# Shaping a minibinder against ribosomal protein mL67

The target was large ribosomal subunit protein mL67 from Eremothecium gossypii.

Target sequence: MSKTVGASRFRPAGWLQRAGYAPQVFVFRNLESGQVIYSQLPTFTERQINKNFYRPNWENRKPSTRPDIWKCMAVVDLASHEESVRLYQNLCRLRYLREVPQRKAAEQLRKRNEFGHIWYSAQYRPTYTQEAVADLRECLLRARGGATVHWEDPWRMGDRAKHWAALPAVQHQFLPRMANVAREESAILKQLGERAKRAFAAPAPPAPAPQSL

Starting minibinder: MKKNKSFEDLSEEEKNQMYRIFLLDLRADKSGDDSALDEFLASNGFSAFADYVEEFPKAVTEFYEEYMDDFTDEEFEEYLKKKLS

Folding the sequences together gives this model.
């Protein structure tokens, strides 16, 4: 048995801010299996992977923890660290529900590919990434202050008019092309974090009381 | 800058510094008073917690990730106190 532990299994908003991280959530996918993890940081650990995929049904399909076969699928900038923590918690909760207490119901409701197969019984791994994107969209319906999603590929975002029209406060951008993901991704994610921190720190702050009074 | 240094590769003095900073950060978060944390950071050449994290980003990430898996905040405080005793 393993489940995502609730409030005690995340970095609080204050910690993220004091530690110098941007108000972001990162989505990583496994290049072999399509399985997805969420992170509050621009990186991940073997422990995070092992924690998220220890299930009886995962034993034969447990993803490798090798960092070179995981790729950032999306980076989400939020308006505040509180919002980034809320998004992270909600994404993890939706994945937990789908994986454990509501597994049978989720499989009954799961979209099938054009051949009628569910994700679990086929080599078509878009189901995992499609589930993560659907969960992201669902969570972003309630994001306060808007959000920006930096996609690895327009294909991941899907049809903007069809899927994202109801969320006008969500903006869409794309990650820079990477000739060598293993060498370039960390630097690219760091640069996005620095940009997001400047935008967060630069919003018209409340008028500085000592200056304006 | 010790950016690529893993937690296991930190010296005992560097580990004790990390334990103390994390303990003081936990206490500041609970009390709303960060004066003890700020004083300790300043005495070690850091103007803010973020500057400390930037010096040891890999080690901090590794250590904090282990804490998330193994401890509640209360258990982590007791663990840190033990390490510093």
């Amino acid at each position: 048995m393993s489940k995502t532990v609730g409030a005690s299994r995340f970095r609080p908003a204050g910690w993220l801010q004091r530690a110098g991280y941007a108000p972001q959530v990162f989505v990583f996918r496994n290049l072999e299996s399509g399985q997805v993890i969420y992170s509050q940081l621009p990186t991940f650990t073997e422990r995070q992977i092992n924690k998220n995929f220890y299930r009886p049904n995962w034993e034969n399909r447990k993803p490798s923890t090798r960092p070179d076969i995981w790729k950032c699928m999306a980076v989400v900038d939020l308006a505040s660290h509180e919002e980034s923590v809320r998004l992270y918690q909600n994404l993890c909760r939706l994945r937990y529900l789908r994986e454990v207490p509501q597994r049978k119901a989720a499989e009954q409701l799961r979209k099938r590919n054009e051949f009628g197969h569910i994700w679990y019984s086929a080599q078509y791994r878009p189901t995992y990434t499609q589930e993560a994107v659907a969960d992201l969209r669902e969570c972003l319906l309630r994001a306060r202050g808007g959000a920006t999603v930096h996609w690895e590929d327009p294909w991941r975002m899907g049809d903007r008019a069809k899927h994202w029209a109801a969320l006008p406060a969500v903006q869409h951008q794309f990650l820079p092309r990477m000739a060598n993901v293993a060498r370039e991704e960390s630097a690219i994610l760091k640069q996005l974090g620095e940009r997001a921190k400047r935008a967060f720190a630069a919003p018209a702050p409340p008028a500085p009381a000592p200056q304006s009074l | 800058m010790k950016k690529n240094k893993s937690f296991e590769d930190l010296s005992e003095e560097e580990k004790n510094q990390m334990y103390r900073i994390f303990l003081l950060d936990l206490r500041a978060d609970k009390s709303g008073d960060d004066s003890a944390l700020d004083e300790f950071l300043a005495s070690n050449g850091f103007s803010a917690f973020a500057d400390y994290v930037e010096e040891f980003p890999k080690a901090v990430t590794e250590f904090y990730e282990e804490y998330m898996d193994d401890f509640t905040d209360e258990e982590f405080e007791e663990y840190l106190k033990k390490k510093l005793s």

Every structure here was modeled rather than measured, so read each effect on binding as a prediction.

## Acidic side chains on binder helices 4 and 3

The first mutant, E65D, scored above the starting design. In binder helix 4, E65 had formed a salt bridge with target R11 and rested against target T45 and Q48. Aspartate, one methylene shorter, kept the salt bridge and traded that packing for a hydrogen bond to T45. The shorter reach probably placed the same negative charge where it could serve both the arginine and the threonine. E65D became the baseline, the design on which further mutations were made.

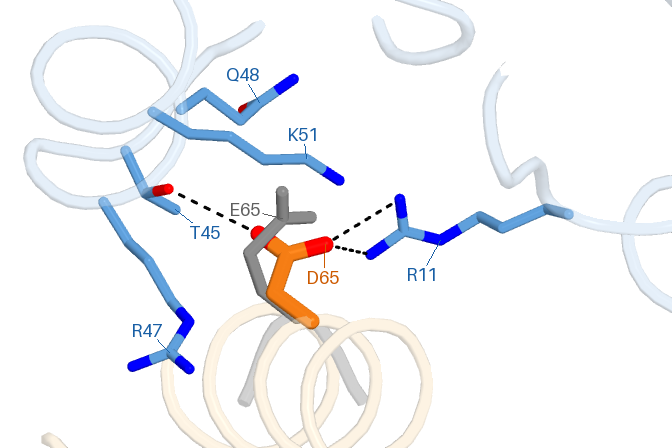
E65D is shown with target R11, T45, R47, Q48 and K51, with the old side chain in gray, the new one in orange and the target residues in blue. The close-ups each come from a single predicted structure, whose polar contacts are dashed; the text goes by what most predictions agree on, which may be fewer bonds.

D69E, one turn along the same helix, was predicted to be probably harmful. D69 had lain against target R47 and K51 and formed salt bridges with both. The longer glutamate kept the bridge to K51 but left R47, instead hydrogen bonding to target S8 and meeting target R9 through packing and a backbone hydrogen bond. In this setting, those contacts and small gains elsewhere may not have repaid the loss of R47. The baseline kept D69.

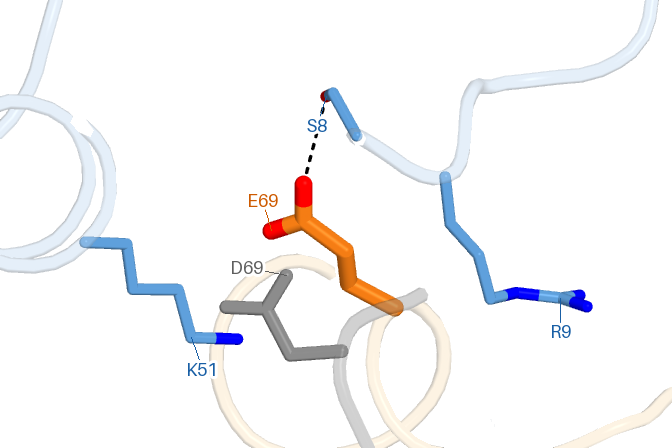
D69E is shown with target S8, R9 and K51, with the old binder laid onto the new pose.

With E54D, in binder helix 3, predicted binding was about the same. E54 had only grazed target K190, and D54 made no lasting contact, so shortening this side chain presumably had little to disturb. New contacts appeared elsewhere, including a salt bridge from binder D69 to target R9, but brought no clear benefit. The mutation was not kept.

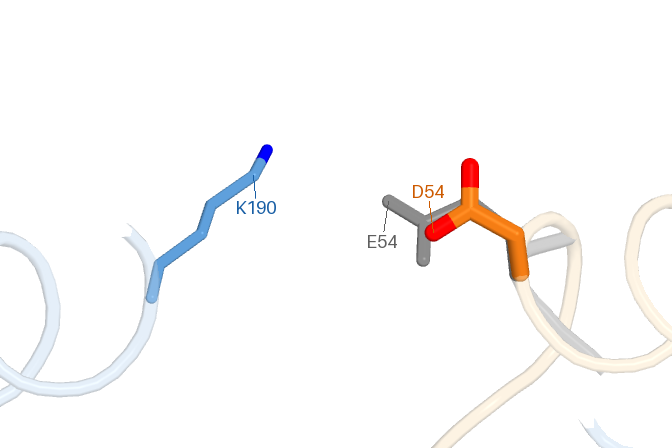
E54D is shown with target K190.

## The surface around target R11 and W15

Y64I was expected to reduce affinity greatly. In binder helix 4, Y64 had packed against target R11 and W15, partners that suit an aromatic ring because both offer flat faces. With isoleucine, the binder could no longer be placed reliably on the target. A stiff, branched hydrocarbon with neither a ring nor a hydroxyl may have been a poor match for this partly polar surface. The baseline stayed as it was.

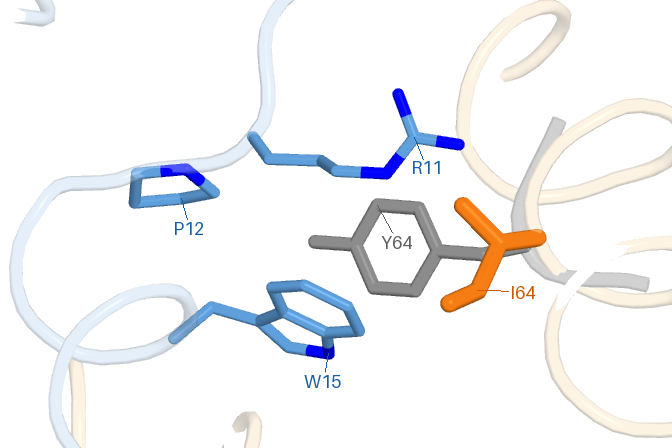
Y64I is shown with target R11, P12 and W15.

A mutant combining D29M, T61Q, E78A and Y79F scored far below the baseline. D29, in binder helix 1, had formed a salt bridge with target R18. Binder T61, in helix 4, had only brushed target R11, Y21, L41 and T45, while binder E78 and Y79, in helix 5, had no stable contacts with the target. Methionine cannot replace a charge pair, which made D29M a plausible suspect. However, the modeled complex was too uncertain to interpret, and no single mutation could be blamed. The set was discarded.

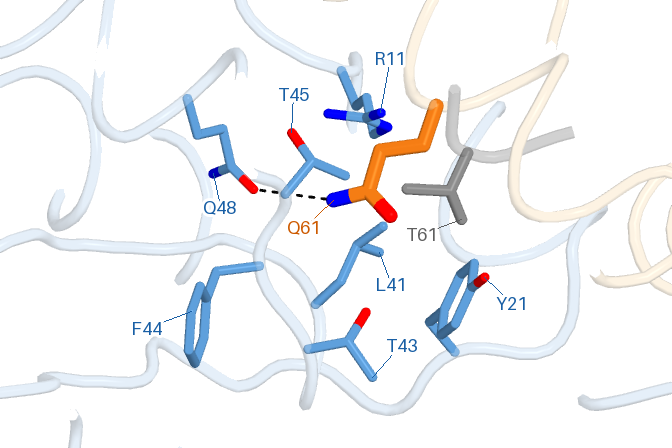
T61Q is shown with target R11, Y21, L41, T43, F44, T45 and Q48.

Together, D29E, Y64L, F71L and T72D made a much poorer predicted binder. They altered the acid that paired with target R18, removed the ring that lay against target R11 and W15, and changed two binder loop residues. Of those, F71 had made a backbone hydrogen bond to target R9, and T72 had not engaged the target. No dependable binding arrangement emerged, and none of the mutations was adopted. Leucine at position 64 may have shared isoleucine's problem, although the accompanying changes left that open.

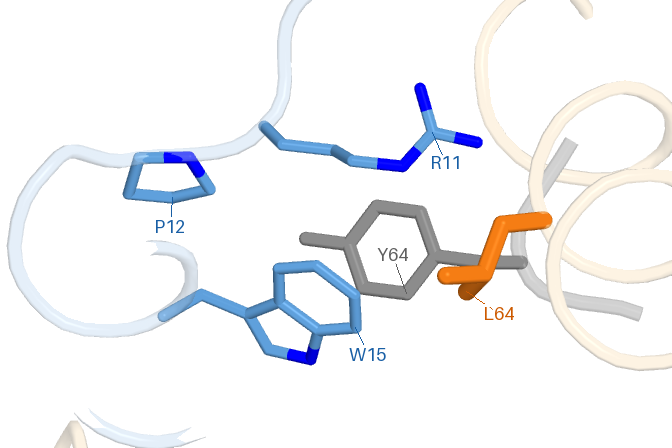
Y64L is shown with target R11, P12 and W15.

Predicted binding was far weaker with Y64R alone. Where the binder's tyrosine had covered target R11 and W15, arginine would have brought a long, positively charged side chain up to another arginine. Repulsion was a reasonable guess, but the model settled on no trustworthy placement from which to confirm it. The baseline retained Y64.

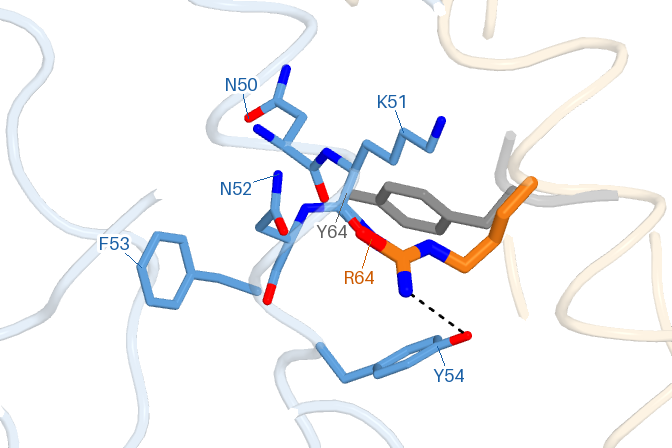
Y64R is shown with target N50, K51, N52, F53 and Y54, with the old binder laid onto the new pose.

F49W, in binder helix 3, was predicted to be very harmful. F49 had nestled against target W15, R18 and A19, whereas the tryptophan mutant had no well-defined position on the target. Both side chains are aromatic, so the likely difficulty was shape: the wider, fused rings of tryptophan may not have fitted a space suited to a single ring. F49 stayed.

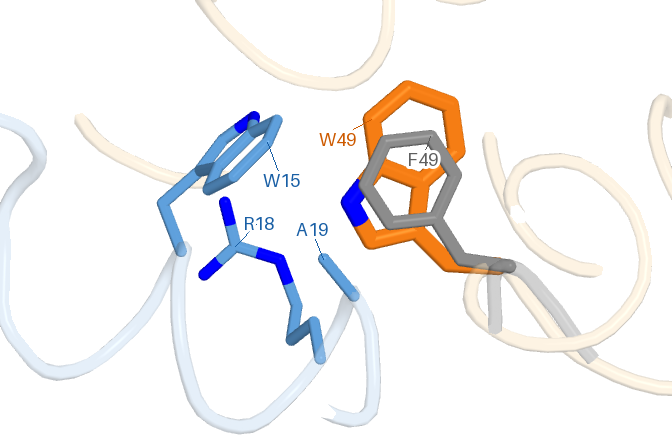
F49W is shown with target W15, R18 and A19.

## Binder helix 4 and the nearby target loops

The combination of T61Q, Y64S, D69E and F76L was expected to enhance affinity. Where binder T61 had made only glancing contact, the longer Q61 lay along target L41, T43 and T45. It hydrogen bonded to the side chain and backbone of T43 and made a backbone hydrogen bond to target R11. Binder S64 stayed against target W15 and replaced tyrosine's packing on R11 with a hydrogen bond. Binder E69 kept the salt bridge to target K51 and leaned on target R9 but lost target R47, while position 76, in helix 5, remained out of contact. Elsewhere, binder F22 came to rest on target W15.

All four mutations entered the baseline. The new hydrogen bonds offered a likely explanation, but the credit could not be divided, and D69E alone had probably been a liability. The mutant did show that position 64 could do without a ring in this setting. Serine and tyrosine share a hydroxyl that isoleucine, leucine and arginine lack, which may have mattered beside target R11.

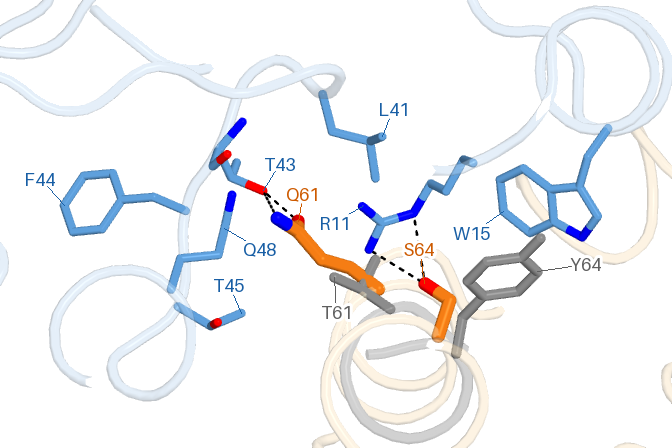
T61Q and Y64S are shown with target R11, W15, L41, T43, F44, T45 and Q48.

E54W scored below this new baseline. In place of glutamate's faint contact with target K190, the tryptophan on binder helix 3 packed against target Y21 and K190 and hydrogen bonded to the backbone of target A19. Other contacts were gained too, although binder Q61 lost its backbone hydrogen bond to target R11. The contacts did not clearly explain the decline, a reminder that touching more of the target need not improve a design. E54 was retained.

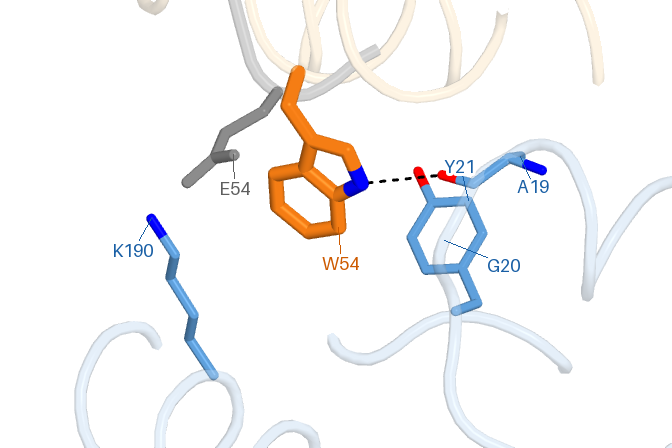
E54W is shown with target A19, G20, Y21 and K190.

Pairing Q61L with D65K was predicted to be harmless, though no help. Leucine gave up glutamine's hydrogen bonds and merely skimmed target F10 and Q89. Lysine reversed the charge at binder position 65, lost the links to target R11, T45 and Q48, and just reached target P12. The binder also sat differently on the target, so the even result did not show that the old contacts were dispensable in the original arrangement. The pair was not carried forward.

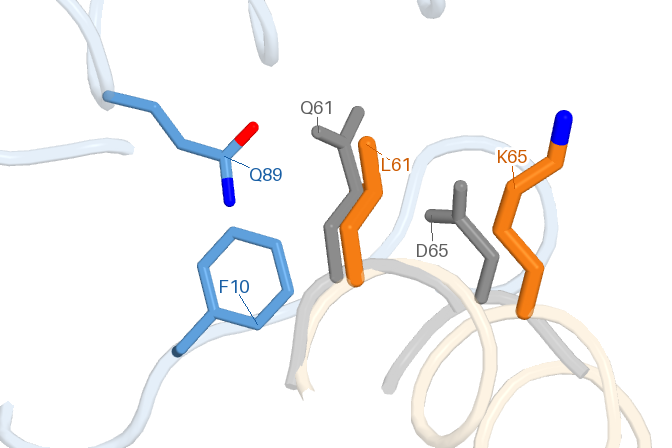
Q61L and D65K are shown with target F10 and Q89, with the old binder laid onto the new pose.

## Target W15 and R18, and the binder residues around them

D25L, in binder helix 1, gave a better predicted binder. D25 had formed a salt bridge with target R18, whereas L25 only lightly touched target W15 and R18. Binder D34, in helix 2, now paired with R18, and binder S64 and M68 gained packing against target R11 and P12, respectively. With another acid available to the arginine, the charge at position 25 was perhaps unnecessary, and the benefit may have come from this rearrangement more than from leucine's own contacts. D25L joined the baseline.

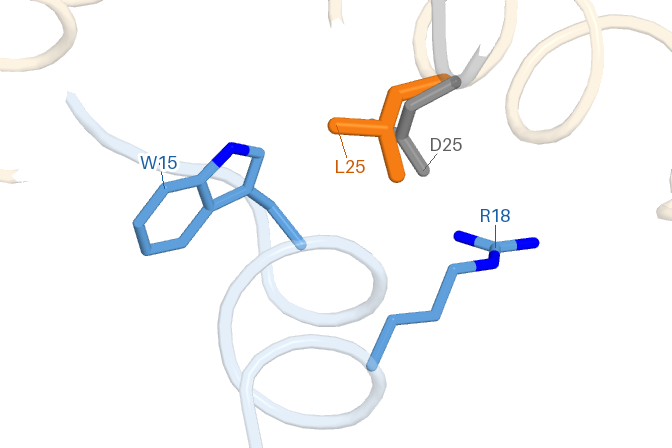
D25L is shown with target W15 and R18.

Predicted binding was slightly stronger with F22Q and F71L. On binder helix 1, Q22 replaced phenylalanine's packing against target W15 with a hydrogen bond. Although tryptophan is mostly hydrophobic, its ring NH can donate to an amide oxygen. In the binder loop, F71 had touched target M1 and made a backbone hydrogen bond to target R9, and L71 kept neither contact. Binder Q61 also lost its backbone hydrogen bonds with target R11 and T43. The new bond to W15 may have narrowly outweighed such losses, and both mutations were kept.

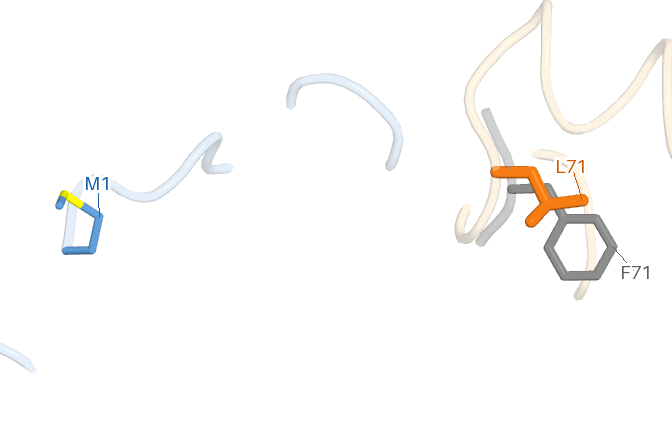
F71L is shown with target M1.

A mutant carrying the reversion Q22F along with Q61I scored about level with the baseline. Binder F22 again packed against target W15 in place of the hydrogen bond. Binder I61 stayed against target L41 and made a backbone hydrogen bond to target R11, but lacked glutamine's contacts with target T43 and T45. Gains elsewhere, such as a salt bridge from binder E69 to target R47, may have balanced the losses. The baseline did not change.

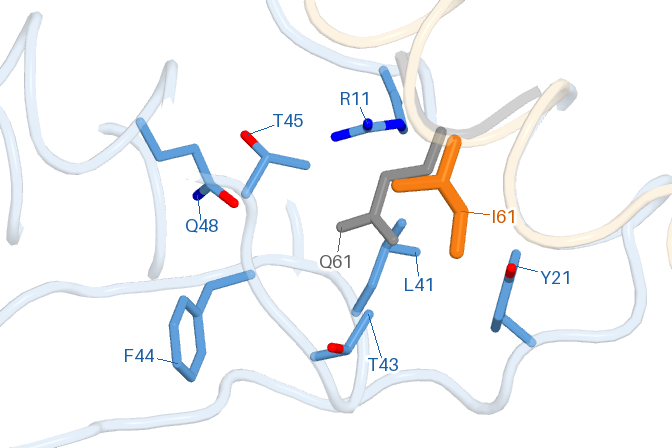
Q61I is shown with target R11, Y21, L41, T43, F44, T45 and Q48.

On its own, Q22F was expected to reduce affinity. The hydrogen bond to target W15 gave way to packing, binder L25 and D29 lost their contacts with target R18, and binder S64 no longer packed against target R11. Binder Q61 regained its backbone hydrogen bonds, evidently without making up the difference. This mutant isolated position 22 and supported keeping glutamine, perhaps because its directional bond helped align the neighboring contacts. It also suggested that Q61I had offset the cost of the reversion in the preceding mutant.

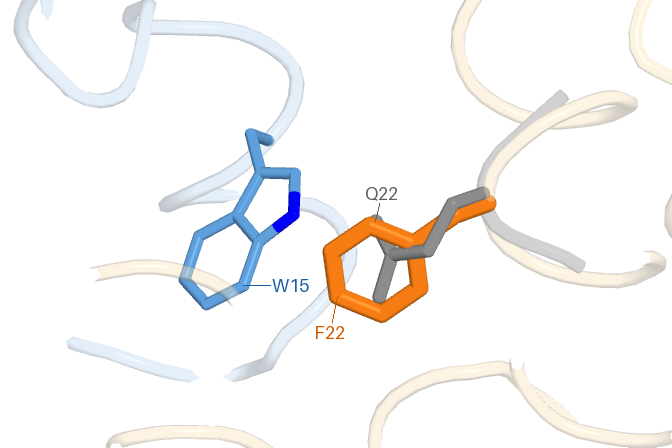
Q22F is shown with target W15.

F49Y with L71Q was predicted to be neutral. Binder Y49 preserved the packing against target W15, R18 and A19 and added a hydrogen bond to W15, while Q71 in the binder loop scarcely reached target S8. Other contacts came and went, with binder M68 losing its hold on W15. Unlike tryptophan, tyrosine keeps the single ring of phenylalanine, which probably explained why it was tolerated. Neither mutation was adopted.

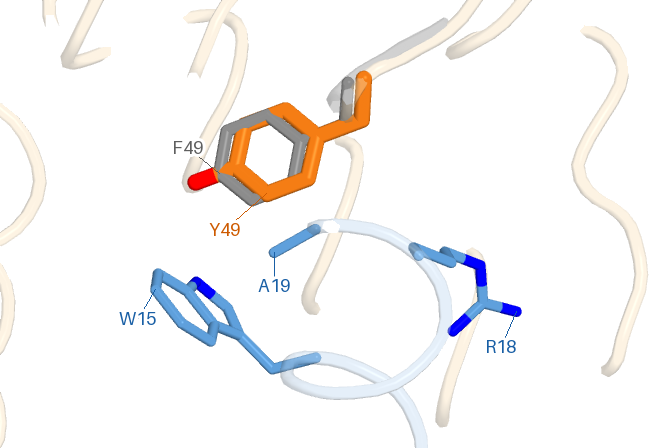
F49Y is shown with target W15, R18 and A19.

Y67K and M68E, both in binder helix 4, made predicted binding far weaker. Y67 had no persistent contact with the target, but M68 had packed against target P12 and W15. The mutant could not be positioned with any certainty. Putting a carboxylate against those largely nonpolar rings was a likely cause, although an effect of Y67K, for instance on the binder's own fold, could not be excluded. Both mutations were rejected.

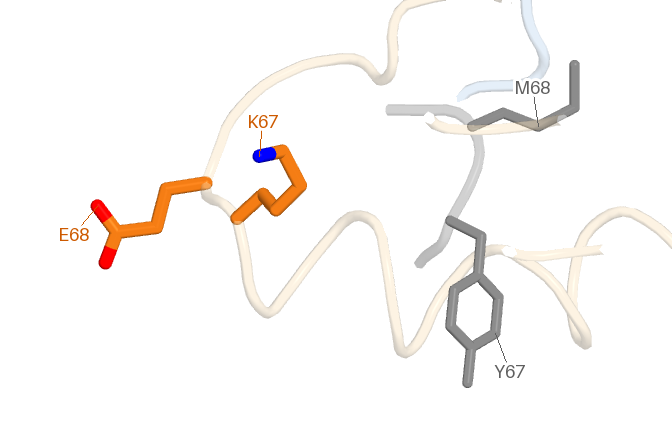
M68E and Y67K are shown with the old binder laid onto the new pose, where no target residue is close enough to be drawn.

## The interface as a whole

The best design carried F22Q, D25L, T61Q, Y64S, E65D, D69E, F71L and F76L. It was a far better predicted binder than the starting design, and its interface was modeled with confidence.

Final minibinder: MKKNKSFEDLSEEEKNQMYRIQLLLLRADKSGDDSALDEFLASNGFSAFADYVEEFPKAVQEFSDEYMEDLTDEELEEYLKKKLS

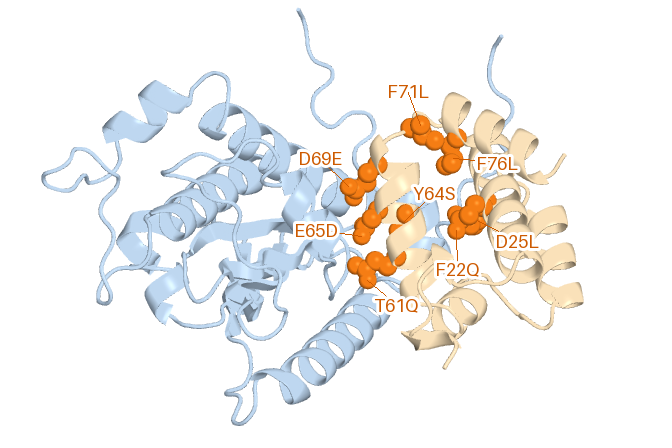
The whole final complex is shown with the target in pale blue, the binder in pale orange and the side chains that differ from the start as orange spheres.

The predictions favored a binder that surrounded target W15 with nonpolar side chains and offered it a polar partner. That meant a single aromatic ring at binder position 49, V60 and M68 against the tryptophan, and glutamine at position 22 to hydrogen bond with it. Nearby, binder V53 covered target A19. Target R18 was held by the binder's acids D29 and D34 and the backbone of A50, with leucine preferred over a further acid at position 25.

Along binder helix 4, the favored side chains were mostly polar or acidic. Q61 reached target L41, T43 and T45, although isoleucine was tolerated there alongside Q22F. A small hydroxyl at binder position 64 met target R11, and aspartate was preferred to glutamate at position 65, between target R11 and T45. In the final model, binder E69 also paired with target R11, and binder D70 with target R47 and K51.

The predictions argued against tryptophan at binder positions 49 and 54, a lone return to phenylalanine at 22, and isoleucine or arginine at 64. With less certainty, because they were tried only in combinations, they also discouraged leucine at 64, removing the acid at 29 and placing a charge at 68.